# Antibody variants against a HicA family toxin

The target is an addiction module toxin of the HicA family: MTKLPVVSGKDVIKALNRAGFYIHHQKGSHVTLRKKEDVKVRVVVPLHRVIKRGTLRSIIKDAGLSVEEFIELLRG

The starting antibody Fv, with VH and VL each numbered sequentially: VH: EVQLVESGAEVKKPGSSVKVSCKASGYTSNDDIIHWVRQAPGQGLEWMGGIVPDFDITYYAQKFQGRVTITADESTSTAYMELSSLRSEDTAVYYCARETDTIDNYKAVWGQGTTVTVSS VL: QSALTQPASVSGSLGQSVTISCTGTSSEMGEYSDLSWYQQHPGKAPNLMIYETNRQSGVSNRFSGSKSGNTASLTISGLQAEDEADYYCSSDGPGGILVFGGGTKLTVL

Backbone model:
């Protein structure tokens, strides 16, 4: 039973970059990232200081990651 | 409105390193991408890499992987490119270019270029 | 990583139109990549002219860009002497990689 961490949009973007995502576009307070190896895989991250739990879970799922994998990426 | 000013020309010996700075004036932004592009005499433009300072994310062209280090100091609005193990083939004008966000308001501003000459 | 393909040179007479092509791979030219055009006069930094199909502020409407399949085109109508310059296309591709074309020297006759 792994709890979702409390993180910012900036933290999420850094973690996704470590997972092979790159920044494609930013529009307003939302950043679109795509997977380098499969550019059709797209994740949108809001630049909130604290990402809502449901939003974070959706981002992790859309990135094709487990919560455990995501936590490891936060650590670097 | 935004201007980029690069550091002055450099003459270097083979095997040494050079560090070029690129200072932005007139505006700071949290979503800028700073690119480094070089141009050897009589040649085309060659992308070396870039940085998104707000997220501390760097991208490098594979050709320069291991020889180039790109950094930024947000407190001074300055980006840096350091190229090591210089060869005569590295003689070029080195540009920084700042691109801002977004499909609706895309802008790109270039520095004046820094001439680096590598000679024995 | 590959360079985008441009003709080495093109020429046209004053008042005429020319088109400069830029061809890349599907990943370089697809819907997930942004294609730009730069103009460079001798001794000066490149100047962004067109991002996708949008002309930058201060760029004459004589300059237009289009893209079809894996080929982008820069069309310059009503050629003037000051249009004589080098022209580069560029693409941002997967992994945040930026790629330039080899450049095209435009001569105005």
């Amino acid at each position: 039973m792994t709890k979702l961490p409390v993180v910012s949009g900036k933290d999420v973007i850094k973690a996704l970059n470590r997972a092979g995502f790159y920044i494609h576009h930013q529009k307003g307070s939302h950043v679109t990232l795509r997977k380098k190896e499969d550019v059709k895989v797209r994740v949108v991250v809001p630049l909130h200081r604290v990402i809502k739990r449901g939003t974070l879970r959706s981002i992790i799922k859309d990135a094709g990651l487990s919560v455990e994998e995501f936590i490891e990426l936060l650590r670097g | 409105e935004v201007q980029l000013v690069e550091s002055g020309a450099e003459v270097k010996k083979p095997g040494s390193s050079v560090k070029v700075s690129c200072k932005a004036s007139g505006y700071t932004s949290n979503d800028d991408i700073i690119h480094w592009v070089r141009q050897a005499p009589g040649q085309g433009l060659e992308w070396m890499g870039g940085i998104v300072p707000d997220f501390d994310i760097t991208y490098y062209a594979q050709k320069f992987q291991g020889r180039v280090t790109i950094t930024a100091d947000e407190s001074t609005s300055t980006a840096y490119m350091e190229l090591s193990s210089l060869r005569s083939e590295d003689t070029a004008v080195y540009y920084c270019a700042r691109e801002t966000d977004t499909i609706d308001n895309y802008k790109a501003v270039w520095g004046q270029g820094t001439t680096v000459t590598v000679s024995s | 990583q590959s360079a985008l393909t441009q003709p080495a040179s093109v020429s046209g007479s004053l008042g005429q139109s020319v088109t400069i092509s830029c061809t890349g791979t599907s990943s370089e030219m697809g819907e997930y990549s942004d294609l730009s055009w730069y103009q460079q006069h001798p001794g000066k930094a490149p100047n962004l002219m067109i991002y996708e199909t949008n002309r930058q502020s201060g760029v004459s409407n004589r300059f237009s860009g289009s893209k079809s399949g894996n080929t982008a085109s820069l069309t310059i109508s009503g050629l003037q002497a000051e249009d004589e310059a080098d022209y580069y296309c560029s693409s941002d591709g997967p992994g945040g990689i930026l790629v330039f074309g080899g450049g095209t020297k435009l001569t105005v006759l």

Every structure and every effect on binding described here is a computational prediction, and none has been measured.

## The CDR3 loops

Does VL P94L make the association with the target less stable?

Yes, it is predicted to become far less stable, and the starting design remains the baseline. VL P94, in CDR-L3, rests against V39 in a target loop. With leucine there, the antibody cannot be placed reliably on the target, so there are no new contacts to compare. Proline's compact ring may suit the available space, or its restricted backbone may hold the loop in shape.

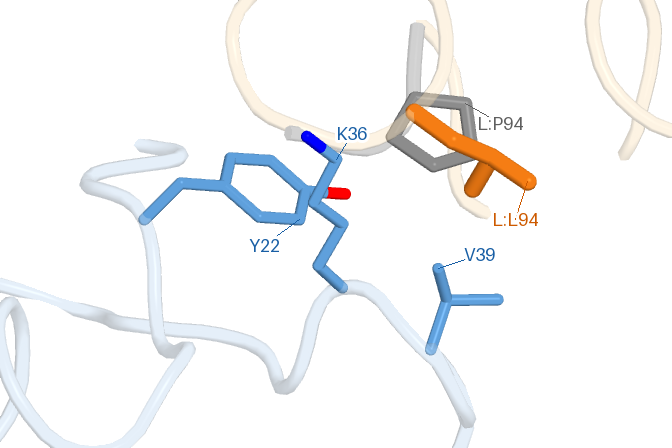
VL P94L beside target Y22, K36 and V39, with the old side chain in gray, the new one in orange and target residues in blue. Throughout, dashed lines are the polar contacts of just the one model drawn; some don't hold up in repeat predictions, and the text doesn't count them.

Does VH D101L compromise binding?

It doesn't; predicted binding is much stronger, and this candidate becomes the baseline. The aspartate in CDR-H3 only grazes target Q26 and K27, whereas leucine lies against target I23 and forms a backbone-to-backbone hydrogen bond with Q26. VH I103 also pairs its backbone with that of target Q26, VH D104 bonds to the backbone of target G28, and VH D54 settles against target K10. A nonpolar side chain probably suits the isoleucine surface better than a charge does, letting the loop line up along the target strand.

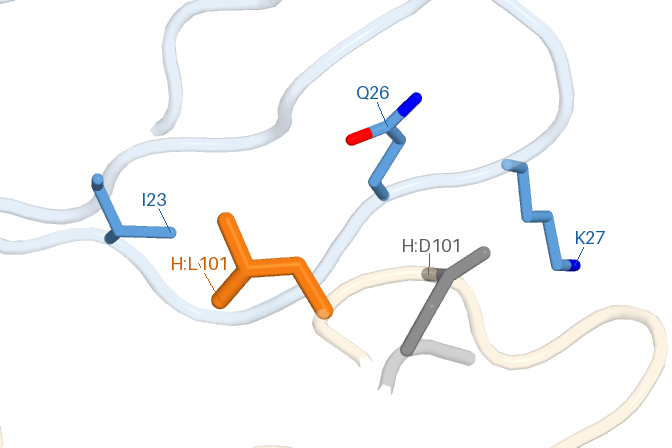
VH D101L with target I23, Q26 and K27.

Is VH T102D a gain, a loss or a wash?

A wash in the prediction, so the baseline keeps threonine. VH T102 leans on target Q26, while aspartate only skims Q26, K27 and G28. The hydrogen bond from VH D104 to target G28 also disappears. These contacts seem to matter little, and the nearby target lysine offers the new charge no salt bridge.

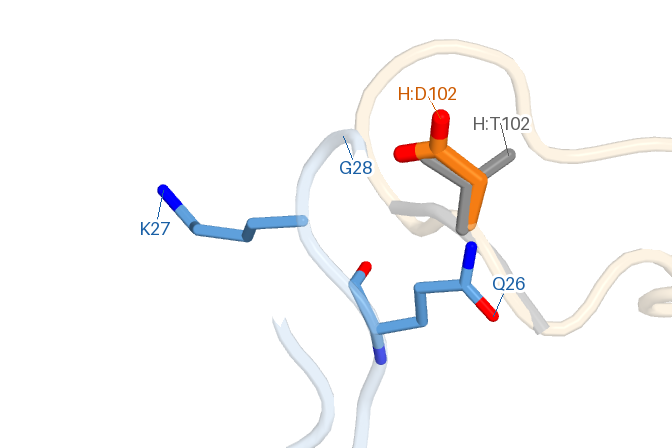
VH T102D with target Q26, K27 and G28.

## Along the target strand from Y22 to K27

What is the verdict on VH Y59Q?

Neutral for predicted binding, and it is not carried forward. In CDR-H2, the tyrosine sits against target Y22 and hydrogen-bonds to the backbone of target I23. Glutamine gives this up for a faint contact with target N17. Meanwhile, VH L101 gains contact with target Q26 and VL D34 bonds to target H25, which may offset the loss.

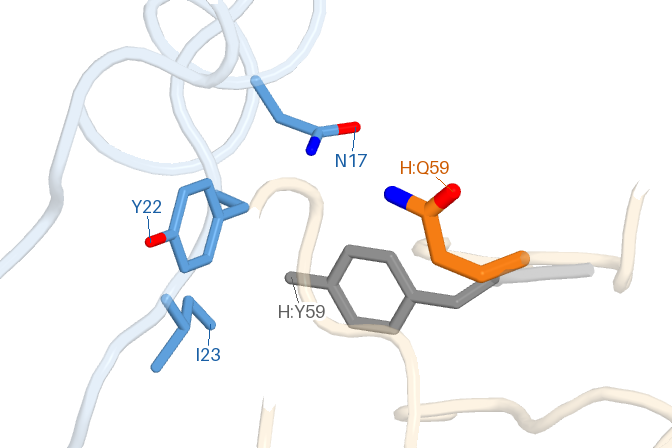
VH Y59Q with target N17, Y22 and I23.

How would you judge VH I103P for binding the target?

Neutral; computed binding is flat, and the baseline stays. Proline covers target H25 and K27 as isoleucine does, but it has no amide hydrogen to donate, and the backbone bond to target Q26 goes. VH D54 no longer presses on target K10 and VH D104 loses its bond to target G28, while VL D34 gains one to target H25. The backbone bond at VH 103 therefore looks dispensable.

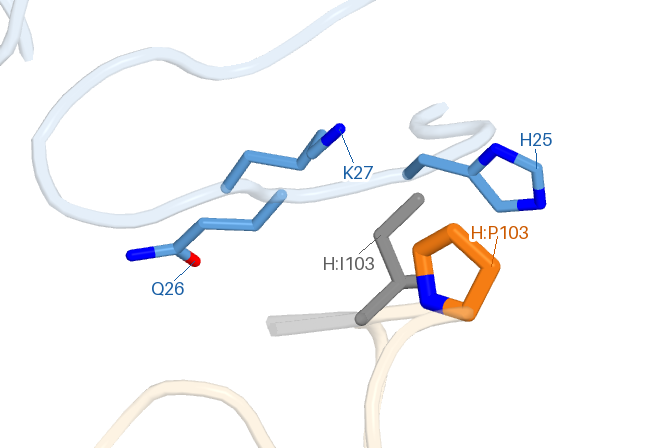
VH I103P with target H25, Q26 and K27.

Does VL G95E destabilise the complex?

No, modelled stability is about the same, and glycine is retained. This CDR-L3 glycine brushes target Y22 and K36, and glutamate finds no lasting partner. Elsewhere, VL Y32 loses its backbone hydrogen bond to target H24, VL D34 comes to rest on that histidine, and VH L101 adds contact with target H25 and Q26. VL 95 appears to lie at the margin of the interface.

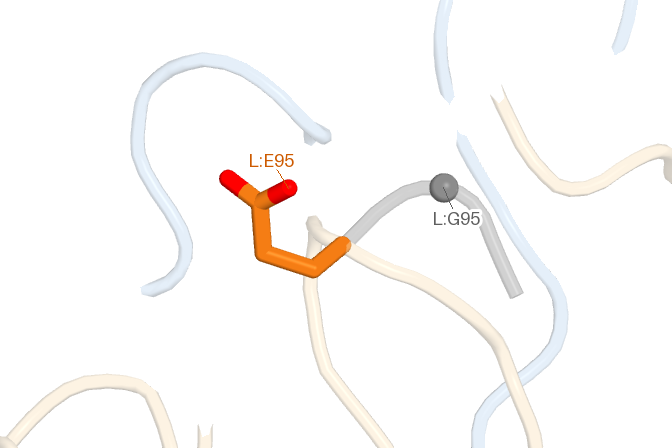
VL G95E, with the old binder laid onto the new pose and no target residue near enough to draw.

## CDR-H2 and the target helix

Do VH F55W, VH I103M, VL D92T and VL G95P together compromise binding?

Yes, predicted binding is badly compromised, and none of them is kept. The contacts do not explain the drop. VH W55 meets target K10, I13, I23 and L47 just as phenylalanine does, and VH M103 preserves the contacts of isoleucine. In CDR-L3, VL T92 and P95 remain only marginally in touch with the target.

VH D54 stops leaning on target K10, but VH I57 reaches target K14 and VH Y59 engages target N17. Strain from the larger ring or an altered CDR-L3 shape is possible, though no single replacement can be blamed.

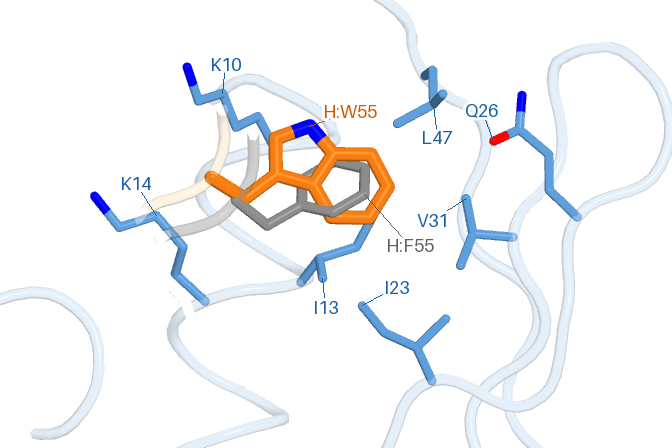
VH F55W with target residues including K10, I13, I23 and L47.

A quick check on VH D54F: gain, loss or wash?

A predicted gain, and it joins VH D101L in the baseline. The CDR-H2 aspartate lies against K10 of the target helix and forms a salt bridge with it. Phenylalanine gives up the charge pairing, still lies against the lysine, and hydrogen-bonds to it through the backbone. Lysine has a long hydrocarbon stem, and covering it with a ring while keeping a polar bond may be worth more than a salt bridge that competes with water.

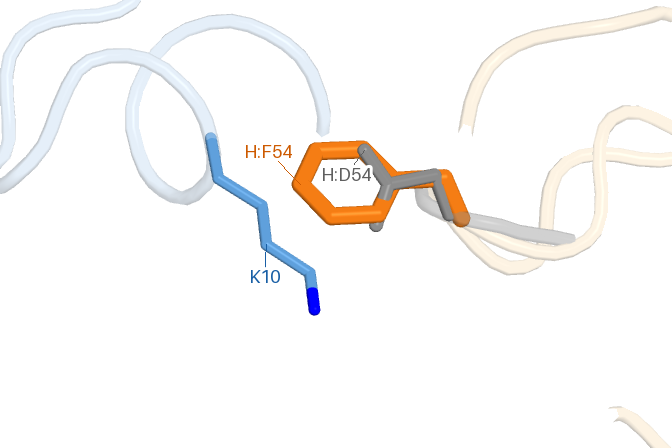
VH D54F with target K10.

## The CDR1 and CDR3 loops of both chains

What is the verdict on combining VH D31N, VH T102D, VL Y32D and VL P94G?

Detrimental to predicted binding, so the baseline is unchanged. VH N31, in CDR-H1, keeps the hydrogen bond to target Q26, and VH 102 stays loosely engaged. In CDR-L1, VL D32 trades the tyrosine's packing on target V39 and K40 for salt bridges with target R34, K40 and R42. VL G94 also lets go of target V39.

Elsewhere, VH D104 exchanges its bond to target G28 for a salt bridge with K27, and VL D34 bonds to target H25. The added polar contacts may fail to repay the uncovering of target V39, although this candidate cannot separate the causes.

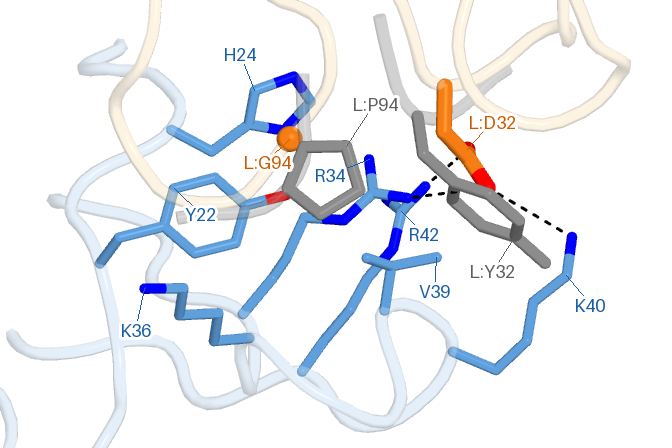
VL Y32D and VL P94G with target residues including H24, R34, V39, K40 and R42.

What verdict would you give VH D32Y?

Neutral; binding is expected to stay level, and this candidate is not adopted. Neither aspartate nor tyrosine at this CDR-H1 position holds a steady contact with the target. VH V52 gains contact with target I23 while VH D31 loses its hydrogen bond to target Q26. An aromatic ring with nothing to lie against seems to add little.

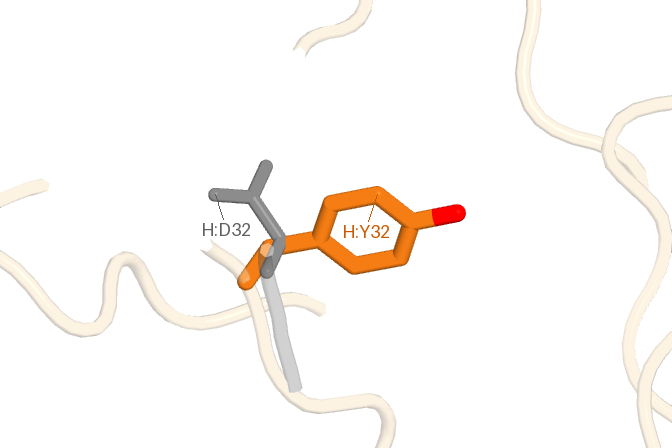
VH D32Y, with no target residue close enough to draw.

Do VH D32Y, VH T102D, VH I103P and VL D34P together make the association less stable?

No, it is predicted to become more stable, and all four enter the baseline. VH P103 gives up the backbone bond to target Q26 but covers K27 as well as H25. VH Y32 still has no steady partner, and VH D102 and VL P34, in CDR-L1, only graze the target. VH D31 and L101 now nestle against target Q26, and VH V52 against target I23. In exchange, VH D31 loses its hydrogen bond, and VH D104 loses its packing on target K27 and its bond to G28.

Each VH replacement is neutral when tested singly, two of them on an earlier baseline, and VL D34P is not tested alone. The prolines may steady the loops, but the credit belongs to the combination.

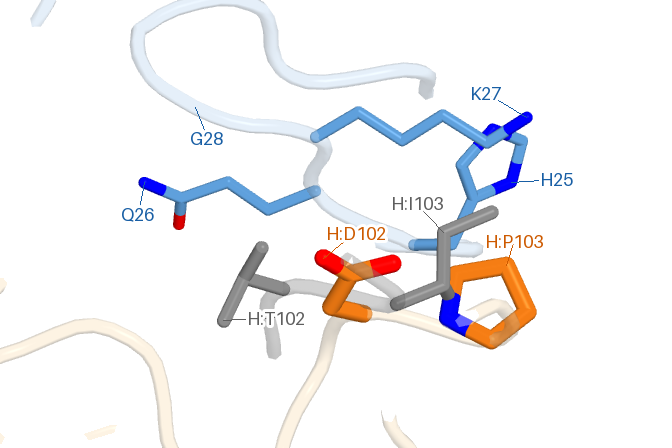
VH I103P and VH T102D with target H25, Q26, K27 and G28.

Is binding compromised by VH I57R, VH L101W, VH D104Y and VL P94W together?

Yes, severely according to the prediction, and the baseline stands. Beforehand, VH I57 in CDR-H2 touches target N17, VH L101 fits against target I23 and Q26, VH D104 forms a salt bridge with target K27, and VL P94 meets target V39. Afterwards there is no trustworthy model of the complex. Every new side chain is larger, so crowding is plausible. The earlier VL P94L result suggests that losing this proline could be enough, but the other replacements may contribute.

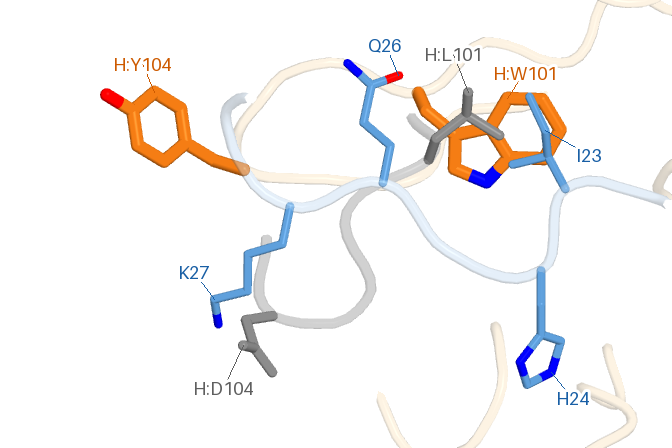
VH L101W and VH D104Y with target I23, H24, Q26 and K27.

## Around the aromatic side chains

Is VH F55G a gain, a loss or a wash?

A predicted loss, so phenylalanine stays. Its ring spans target K10 and I13 in the helix, I23 in the strand and L47 in a loop, whereas glycine only brushes target K14. VH F54 picks up target I23 and VH I57 picks up target I13 and K14. However, VH F54 loses its backbone bond to target K10, and VH P103 comes off target K27. The neighbours apparently cannot make up for a ring on this largely nonpolar patch.

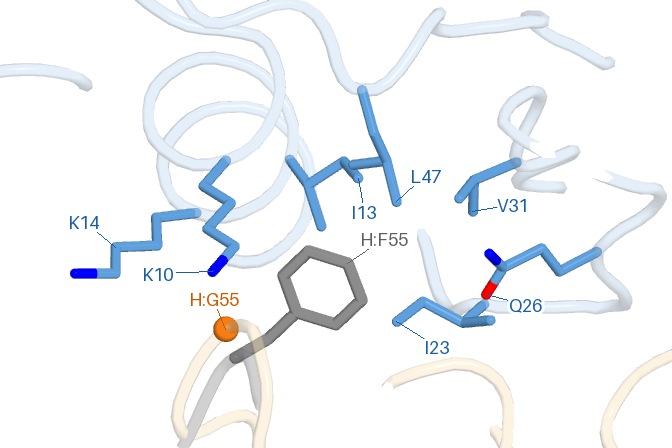
VH F55G with target residues including K10, I13, K14, I23 and L47.

And the verdict on VH D31Y, VH F54W, VH Y59D and VL Y32Q as a set?

Detrimental to computed binding, and the set is dropped. VH Y31 reaches target L47 as well as Q26. VH W54 keeps the backbone bond to target K10 but no longer lies against it. VH D59 leaves target Y22 and I23 for a salt bridge with K36, and VL Q32 keeps its backbone bond to target H24 while losing packing on H24 and K40.

VH I57 also gains contact with target I23, and VH L101 loses packing on target Q26. Lost aromatic contact may outweigh the additions, but the cause is not isolated, and VH Y59Q shows that this tyrosine can be replaced without a clear cost.

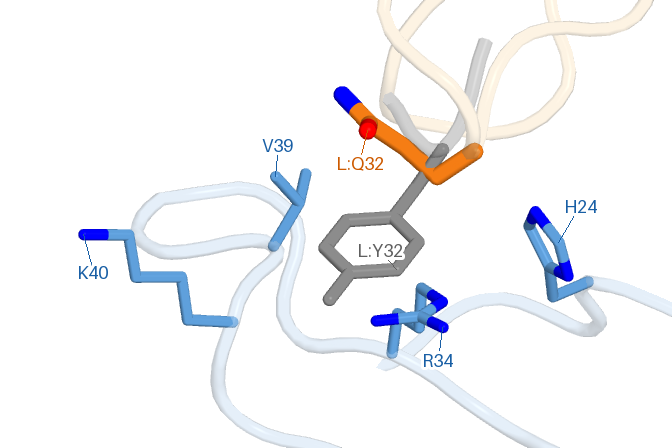
VL Y32Q with target H24, R34, V39 and K40.

How would you rate VL G96K for binding the target?

Neutral; predicted binding is flat, and glycine remains. This CDR-L3 position goes from scarcely reaching target Y22 to lying against it and hydrogen-bonding to the backbone of target I23 and H24. VH Y59 also gains a bond to target N17. The contacts alone would suggest a benefit, but the cost of ordering a flexible lysine and stripping away its water may cancel it.

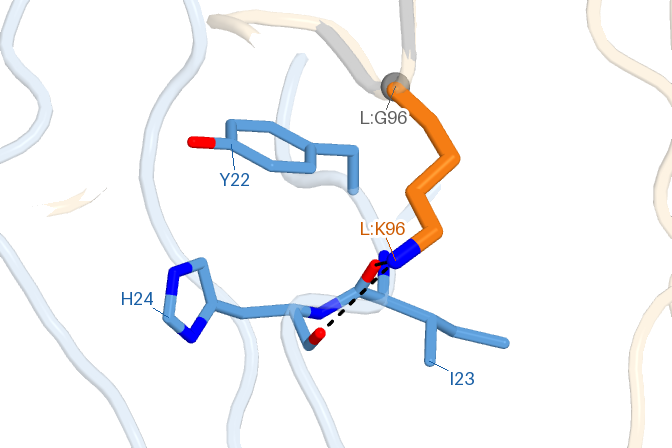
VL G96K with target Y22, I23 and H24.

## The whole interface

Which candidate comes out best?

It is the one carrying VH D32Y, D54F, D101L, T102D and I103P with VL D34P. It is predicted to bind far better than the start, and its interface is modelled with confidence.

Its sequence is: VH: EVQLVESGAEVKKPGSSVKVSCKASGYTSNDYIIHWVRQAPGQGLEWMGGIVPFFDITYYAQKFQGRVTITADESTSTAYMELSSLRSEDTAVYYCARETLDPDNYKAVWGQGTTVTVSS VL: QSALTQPASVSGSLGQSVTISCTGTSSEMGEYSPLSWYQQHPGKAPNLMIYETNRQSGVSNRFSGSKSGNTASLTISGLQAEDEADYYCSSDGPGGILVFGGGTKLTVL

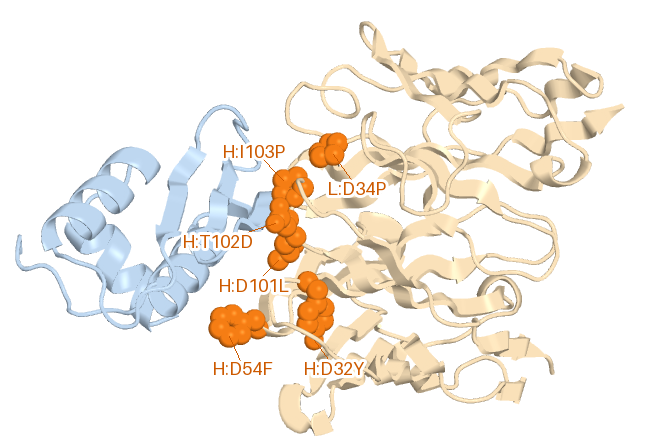
The final complex, with the target in pale blue, the binder in pale orange and side chains that differ from the start as orange spheres.

What does this target want from a binder?

The predictions favor nonpolar cover around target I23, together with backbone hydrogen bonding along its strand. The clearest preferences are leucine over aspartate at VH 101, against target I23 and Q26; phenylalanine at VH 54, against target K10; and phenylalanine at VH 55, across target K10, I13, I23 and L47.

They also favor keeping proline at VL 94, beside target V39. Tyrosine at VL 32 covers target H24, R34, V39 and K40, though its value is inferred only from combined replacements. VH 103 accepts isoleucine or proline over target H25 and K27, and the single replacements at VH 32, 59 and 102 and VL 95 and 96 make little difference.

The predictions argue against removing the VH 55 ring or replacing VL P94. Less directly, they argue against enlarging several contact residues at once and against trading aromatic packing for salt bridges, even with so many lysines and arginines on the target.